Designing a minibinder against 5-formyltetrahydrofolate cyclo-ligase

A proline in a surface loop is the landmark of this site on 5-formyltetrahydrofolate cyclo-ligase from Bacteroidota. The same loop carries a tyrosine and an isoleucine, and the site also includes an acidic loop and a helix bearing basic residues. The binder is a helical protein of 78 residues.

Target sequence: MDKKELRKYIRELKKKYTQEERRLLSLEVWKKLEQDKHFQQAKIILAYWSLEDELYTHDFIKRWSREKIFLLPCVKGGELELRYFDGEEKLCPGEGYAIPEPVGEVFTDFDRIDLILVPGMAFDEAGNRLGRGKGYYDKILQNCKAYKIGVCFAFQFVEEVPTEPHDIRMDAVMK

Starting binder sequence: GPSIEEKFMKKLDKLAEELKEDEEDPDDLLNMLKSLERFAKSTGMSGNPALAEKVEALEKALEAAEEEEEEEHHHHHQ

Modelled complex:
């Protein structure tokens, strides 16, 4: 199955779940992440503000933002930036796609990031990741040495993700 | 700078442009639109008539594009 076929297959599986079911499944994944030593030790975490069909992050980020620093990606002037998450009330529509984006201070010291929570369409046991095909996270992953945890629903964990030589692998997958 | 209403309208226009390019999966664009709708609700923008009209029009266009793609796959399997 090539990348395009796998994306289509995963999109069809996502349609079988309600928002409530996705929220409940997401809670189970976050419970597992909370027991992971890399999460427990992390002080600065690059995360994402989940879309409707992604593993739900909003309450998890808000809960842990009292103890940890969260960064979110955004687009400014056509360029990818990382900014501090300063609370949901500070998010607004940005220049990127339909994702609410942070308006906090720009963060540029990628070496200080302890952990990246990485969304994707599919992951496999080897840590390979299939993205949406936009190259958005590829640039982040190439420029950051932090520990990378792919986070997904169990149905997004597949036997084999097709790869290309420049694809960046996750250090772990949490499902 | 631009008002929050102008920012929402600009995002909707960008989604509409992405649909016209026909390189994006309509399911992904529809999911992004639904996420933007949820955000509009949380910021008090869901009652704005101009925003609501543009969202509805774009939803219909995206749903129609998704149905057309599914019909093409059925023809190939027949």
């Amino acid at each position: 199955m090539d990348k395009k076929e796998l994306r289509k297959y995963i999109r069809e599986l996502k349609k079988k779940y309600t928002q409530e079911e996705r929220r409940l499944l997401s809670l189970e994944v976050w419970k597992k992440l909370e027991q992971d030593k890399h999460f427990q030790q992390a002080k600065i975490i690059l995360a994402y503000w989940s879309l409707e069909d992604e593993l739900y992050t909003h309450d998890f980020i808000k809960r842990w933002s009292r103890e940890k620093i969260f960064l979110l990606p955004c687009v400014k002037g056509g360029e990818l930036e990382l900014r501090y998450f300063d609370g949901e009330e500070k998010l607004c529509p940005g220049e990127g796609y339909a994702i609410p984006e942070p308006v906090g201070e720009v963060f540029t010291d990628f070496d200080r990031i302890d952990l990246i929570l990485v969304p994707g369409m599919a992951f496999d046991e080897a840590g390979n990741r299939l993205g949406r095909g936009k190259g958005y996270y590829d640039k982040i992953l190439q420029n950051c040495k932090a520990y990378k945890i792919g986070v997904c629903f169990a149905f997004q964990f597949v036997e084999e993700v097709p790869t290309e030589p420049h694809d960046i692998r996750m250090d772990a997958v949490m499902k | 700078g631009p008002s929050i209403e102008e920012k929402f309208m600009k995002k909707l226009d960008k989604l509409a442009e992405e649909l016209k390019e026909d390189e994006e999966d309509p399911d992904d664009l529809l999911n992004m639109l639904k996420s933007l709708e949820r955000f509009a609700k949380s910021t008090g923008m869901s009652g704005n008539p101009a925003l609501a009209e543009k969202v509805e029009a774009l939803e219909k266009a995206l749903e129609a594009a998704e149905e057309e793609e599914e019909e093409e796959h059925h023809h190939h399997h027949q």

All structures and binding effects described here are computed, and only experiments could confirm them. Each mutant is made from the current lead, initially the starting binder, and compared with it.

What does F8Q do in the binder's first helix, where Phe8 rests against target Pro93? Predicted binding is much weaker, and the mutant cannot be placed reliably on the target. Aromatic rings pair well with proline rings, so polar glutamine probably removes an important nonpolar contact.

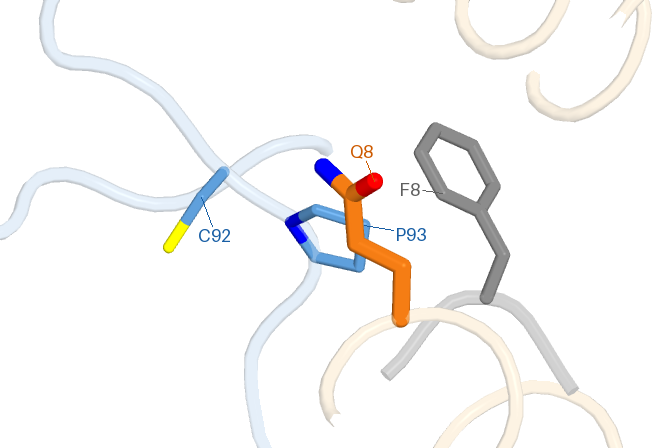
F8Q is laid onto the earlier pose, with the old side chain gray, the new one orange, and target Cys92 and Pro93 blue. Each close-up shows one of several predicted models, with close polar atoms joined by dashes; the text goes by what most predictions agree on, which may be fewer bonds.

Binder Lys34, in the second helix, lies against target Glu52, so what follows from reversing its charge with K34D? The predicted effect is strongly negative, and no dependable bound structure emerges. A likely cause is repulsion between the new aspartate and the target's acidic Glu52 and Asp53.

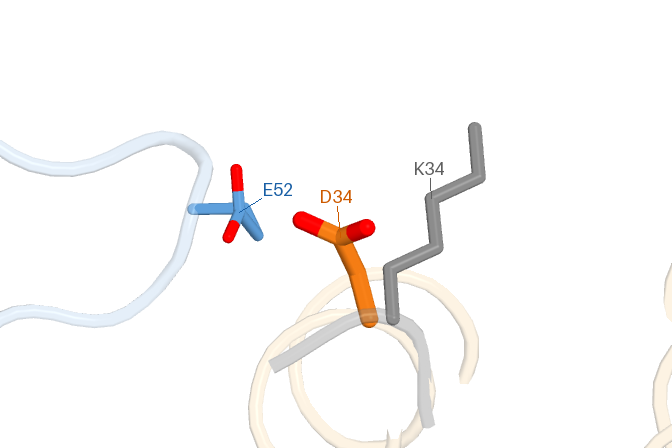
K34D is overlaid on the earlier pose beside target Glu52.

How does K11R fare in the first helix, where binder Lys11 hydrogen-bonds to the backbone of target Gly96? Predicted binding is improved, and this mutant becomes the current lead. Arginine keeps the hydrogen bond and reaches target Ile99, while binder Asp27 gains contact with target Arg11. The added packing may account for the gain, since the charge is the same.

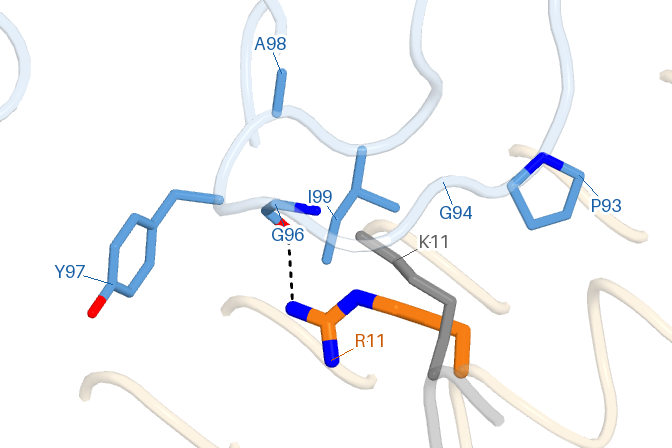
K11R is shown with the target loop that includes Pro93, Gly96, Tyr97 and Ile99.

What happens with T43M, given that binder Thr43 in the second helix has no stable contact with the target? Predicted binding is essentially unchanged, so the substitution is left behind. Methionine finds no steady partner either, which probably explains the result, although binder Ile4 settles against target Pro93.

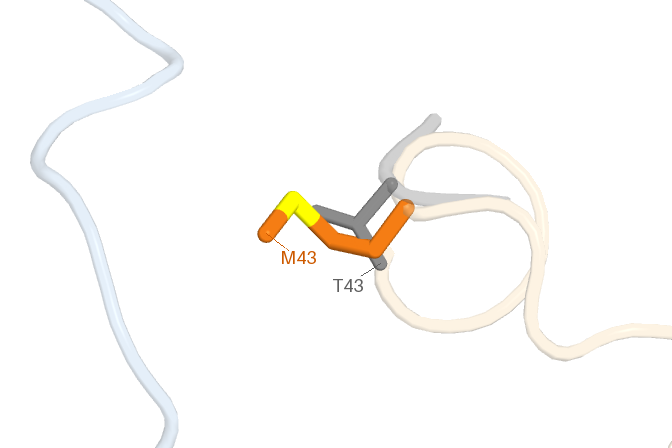
T43M is shown with no target residue near enough to draw.

Binder Asp27, in the second helix, touches target Arg11, sits near the like-charged Glu12 and forms a salt bridge with Lys15, so what comes of lengthening it with D27E? Predicted binding is reduced. Glutamate still touches target Arg11 but is no longer close to Glu12 or paired with Lys15. Losing the salt bridge apparently outweighs any relief from repulsion.

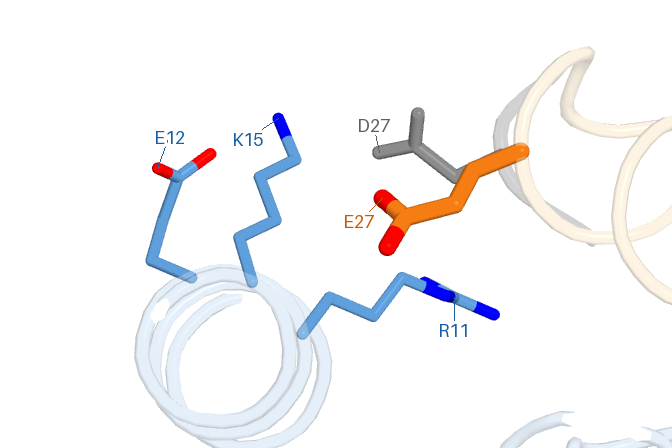
D27E appears beside target Arg11, Glu12 and Lys15.

What is the effect of I4V in the first helix, where binder Ile4 only grazes target Pro93? The mutant has weaker predicted binding. Valine, one carbon smaller, makes no lasting target contact, suggesting that even light nonpolar coverage of this proline is useful.

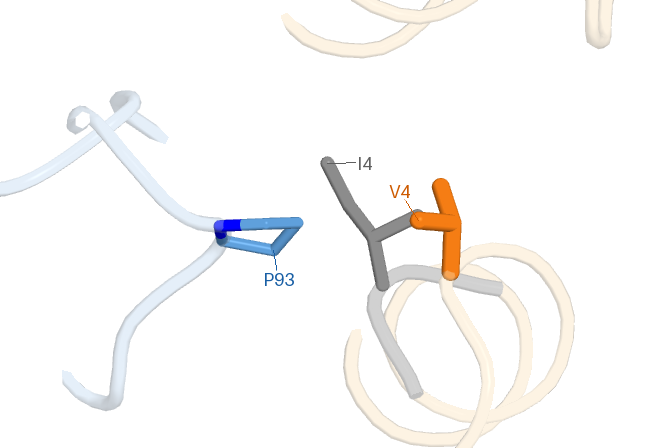
I4V is shown near target Pro93.

Binder Lys7, a turn further along, leans on target Cys92 and Pro93, so how does K7H compare? The predicted effect is negative. Histidine keeps both contacts and adds a hydrogen bond to the backbone of target Pro93. Binder Asn31 also gains a hydrogen bond to the backbone of target Glu52, and binder Leu36 meets target Pro93. These contacts do not explain the decline.

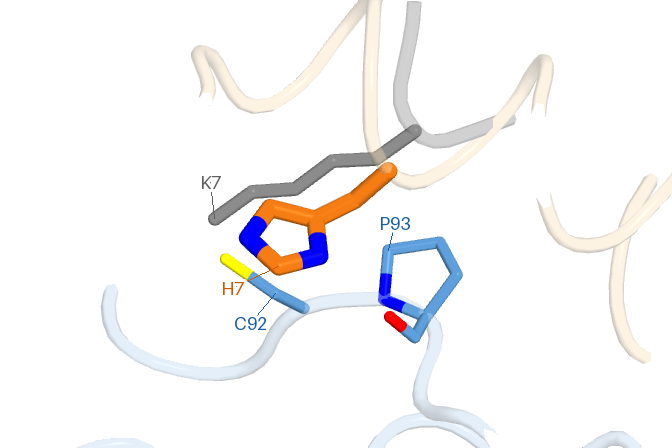
K7H is drawn with target Cys92 and Pro93.

What does N31V do in the second helix, where binder Asn31 touches target Asp53 and hydrogen-bonds to its side chain and backbone? Predicted binding is stronger, making K11R+N31V the current lead. Valine gives up the hydrogen bonds and fits against target Leu51 and Asp53, while binder Ser35 gains contact with target Ile99. Polar groups must shed water to pair at an interface, so nonpolar packing beside the leucine may be the better bargain.

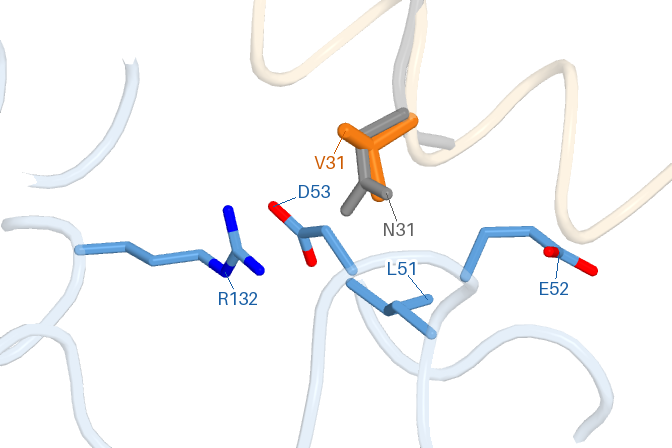
N31V is shown among target Leu51, Glu52, Asp53 and Arg132.

Binder Arg38, in the second helix, lies against target Glu52 in a salt bridge, hydrogen-bonds to the backbone of Ser50 and sits near the like-charged Arg23. What results from R38Q? Predicted binding stays about level, and arginine is retained. Glutamine only brushes target Gln19, Arg23 and Glu52. Elsewhere, binder Arg11 loses a hydrogen bond to the backbone of target Gly94, and binder Ser35 parts from target Ile99. Relief from repulsion by target Arg23 may offset these losses.

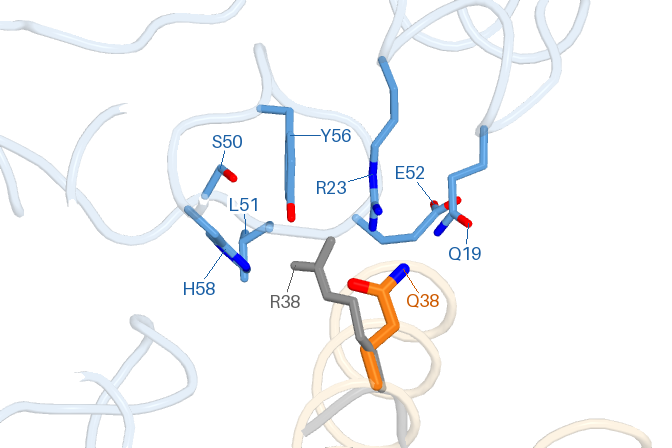
R38Q appears with target residues including Gln19, Arg23, Ser50 and Glu52.

How does M32L perform in the second helix, where binder Met32 nestles against target Tyr97 and Ile99? The predicted effect is neutral, and the current lead stands. Leucine keeps both partners and adds target Leu51, but binder Ser35 loses contact with target Ile99. Swapping nonpolar side chains of similar size seems to be an even trade.

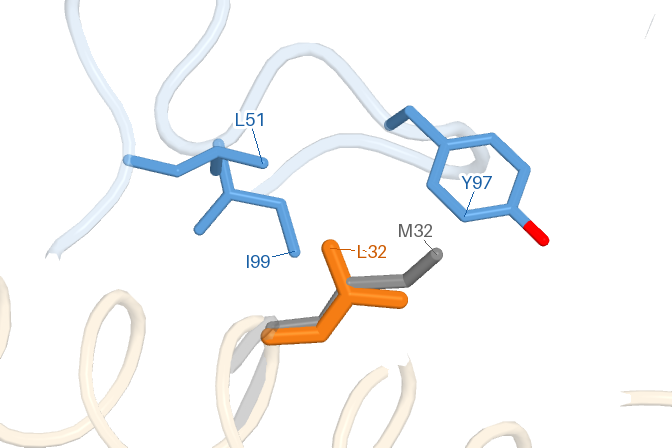
M32L is drawn beside target Leu51, Tyr97 and Ile99.

What if R38A trims away the binder side chain that engages target Ser50 and Glu52 near Arg23? Predicted binding is about the same, and the substitution is not adopted. Alanine scarcely reaches target Glu52, and binder Arg11 and Ser35 lose the same contacts as with R38Q. Together, these mutants suggest that Arg38 brings little net benefit, perhaps because it faces both charges.

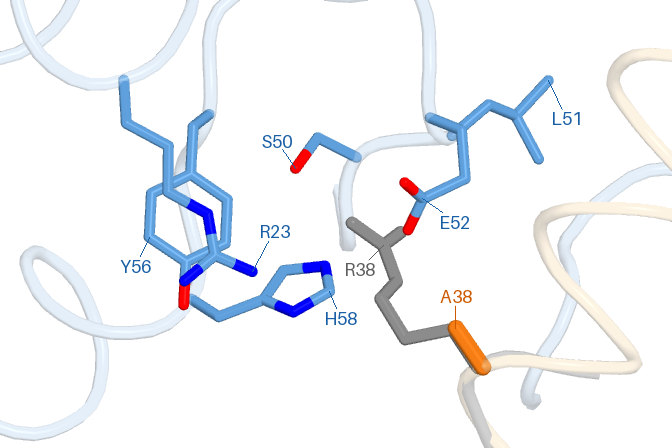
R38A is shown with target residues including Arg23, Ser50 and Glu52.

Binder Glu24 forms a salt bridge from its loop to target Lys134, so what does shortening it with E24D do? Predicted binding is unchanged, and glutamate stays. Aspartate preserves the salt bridge, although binder Arg11 loses its hydrogen bond to the backbone of target Gly94. The loop can probably accommodate either acid.

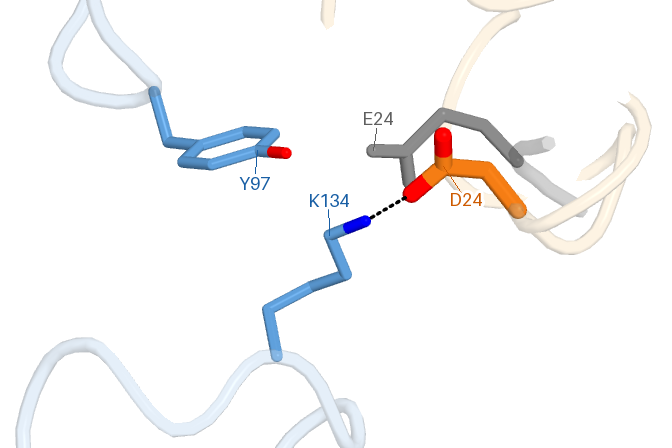
E24D appears near target Tyr97 and Lys134.

What happens when M32Y puts an aromatic ring where binder Met32 touches target Tyr97 and Ile99? The predicted effect is positive, and K11R+N31V+M32Y becomes the current lead. Tyrosine contacts target Leu51, Tyr97 and Ile99, while the bond from binder Arg11 to target Gly94 is lost. Leucine reaches the same partners without benefit, so the broad ring may fill this nonpolar patch more completely.

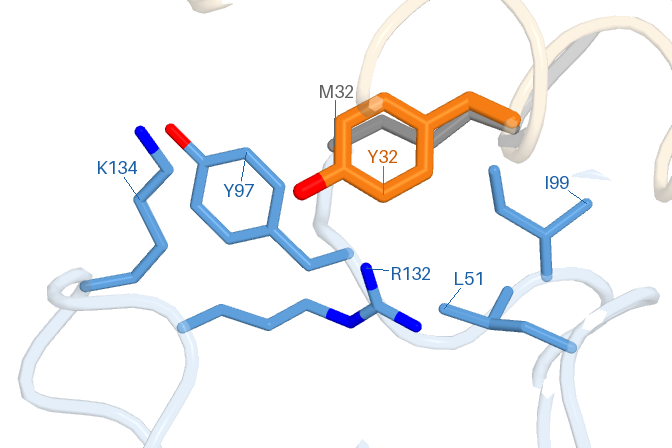
M32Y is shown among target Leu51, Tyr97, Ile99, Arg132 and Lys134.

Binder Lys14, in the first helix, hydrogen-bonds to the backbone of target Glu95, so how does K14R fare? There is no clear change in predicted binding, and lysine is kept. Arginine makes no persistent target contact, which suggests that the original hydrogen bond contributes little.

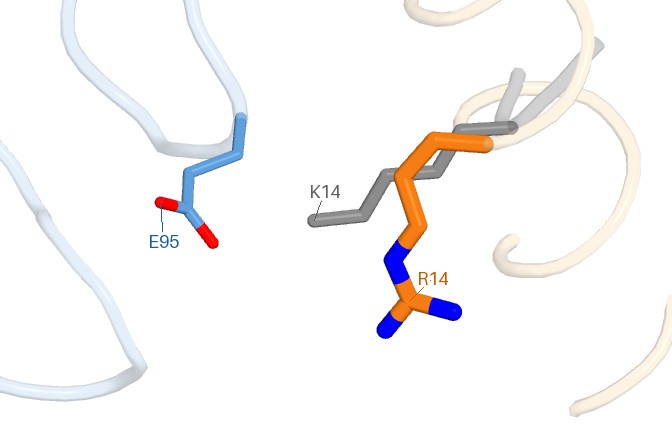
K14R is drawn with target Glu95.

What follows when R11G removes the binder side chain that hydrogen-bonds to the backbone of target Gly96? Predicted binding holds roughly steady, and the current lead keeps arginine. Glycine only skims target Gly96, Tyr97 and Ala98. Binder Phe8 now meets target Ala98, and binder Lys14 trades its bond to target Glu95 for packing against Gly96 and Tyr97, while binder Ser35 and Leu36 leave target Ile99. Neighbors may be compensating. Binder Arg11 also lacks its earlier contact with target Ile99 in this lead, so there may be less to lose.

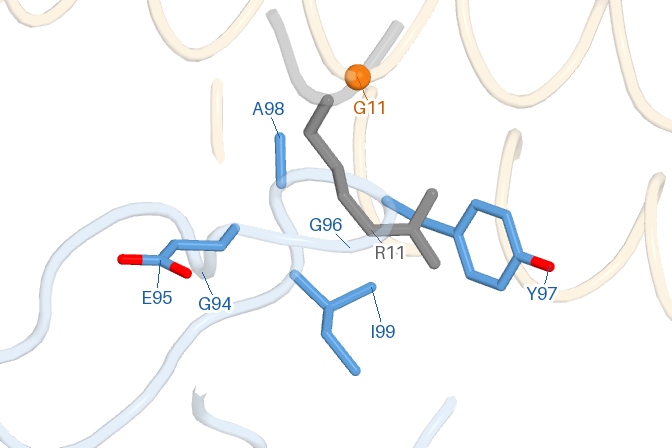
R11G is shown along the target loop from Gly94 to Ile99.

What does H73D do in the third helix, where binder His73 has no regular target partner in the current lead? The predicted effect is neutral, and histidine remains. Aspartate finds no partner either, probably because the position lies outside the main interface.

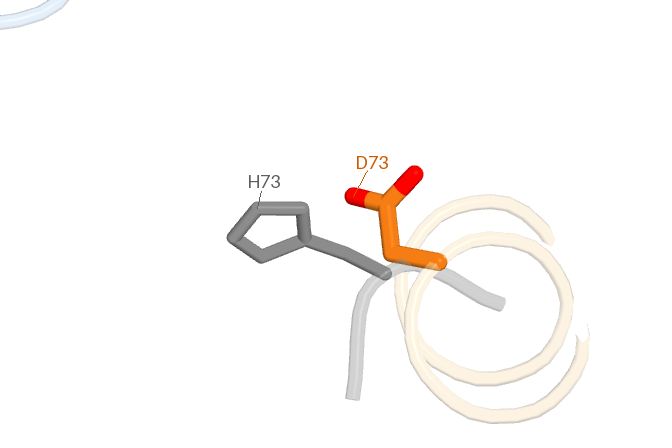
H73D is shown with no target residue within drawing range.

The best design overall is K11R+N31V+M32Y, with much stronger predicted binding than the starting binder and a confidently modelled interface.

Final binder sequence: GPSIEEKFMKRLDKLAEELKEDEEDPDDLLVYLKSLERFAKSTGMSGNPALAEKVEALEKALEAAEEEEEEEHHHHHQ

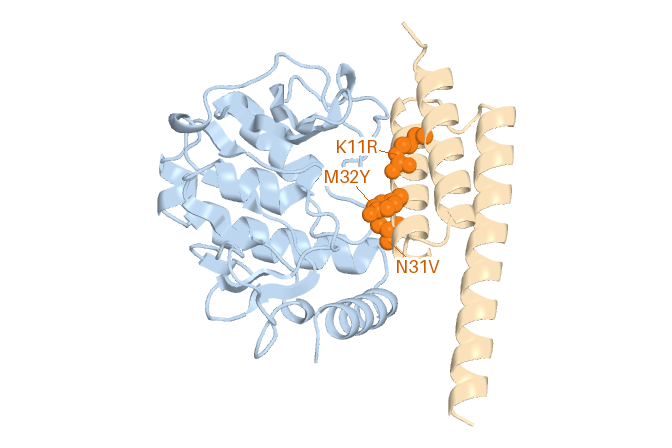
The final complex shows the target in pale blue, the binder in pale orange and the side chains that differ from the start as orange spheres.

The predictions favor a binder that covers the target's nonpolar loop residues. Around target Pro93, they prefer Phe8, Ile4 and Lys7 to the alternatives tried, with binder Phe39 adding untested contacts. Beside target Leu51, they favor a compact nonpolar valine at binder position 31 and an aromatic tyrosine at 32 that also reaches target Tyr97 and Ile99. At binder position 11, arginine is preferred to lysine, although glycine does about as well in the later lead.

Around this core, the predictions favor complementary charges: binder Lys34 beside target Glu52, and the short Asp27 paired with target Lys15. Either acid serves at binder position 24, opposite target Lys134. Binder Asp25 and Asp28 form modelled salt bridges with target arginines but are untested, while the substitutions tried at binder positions 14, 38, 43 and 73 make little difference. The changes to avoid for predicted binding are, above all, an acid at 34 and a polar replacement for the ring at 8, followed by a longer acid at 27, a smaller side chain at 4 and histidine at 7.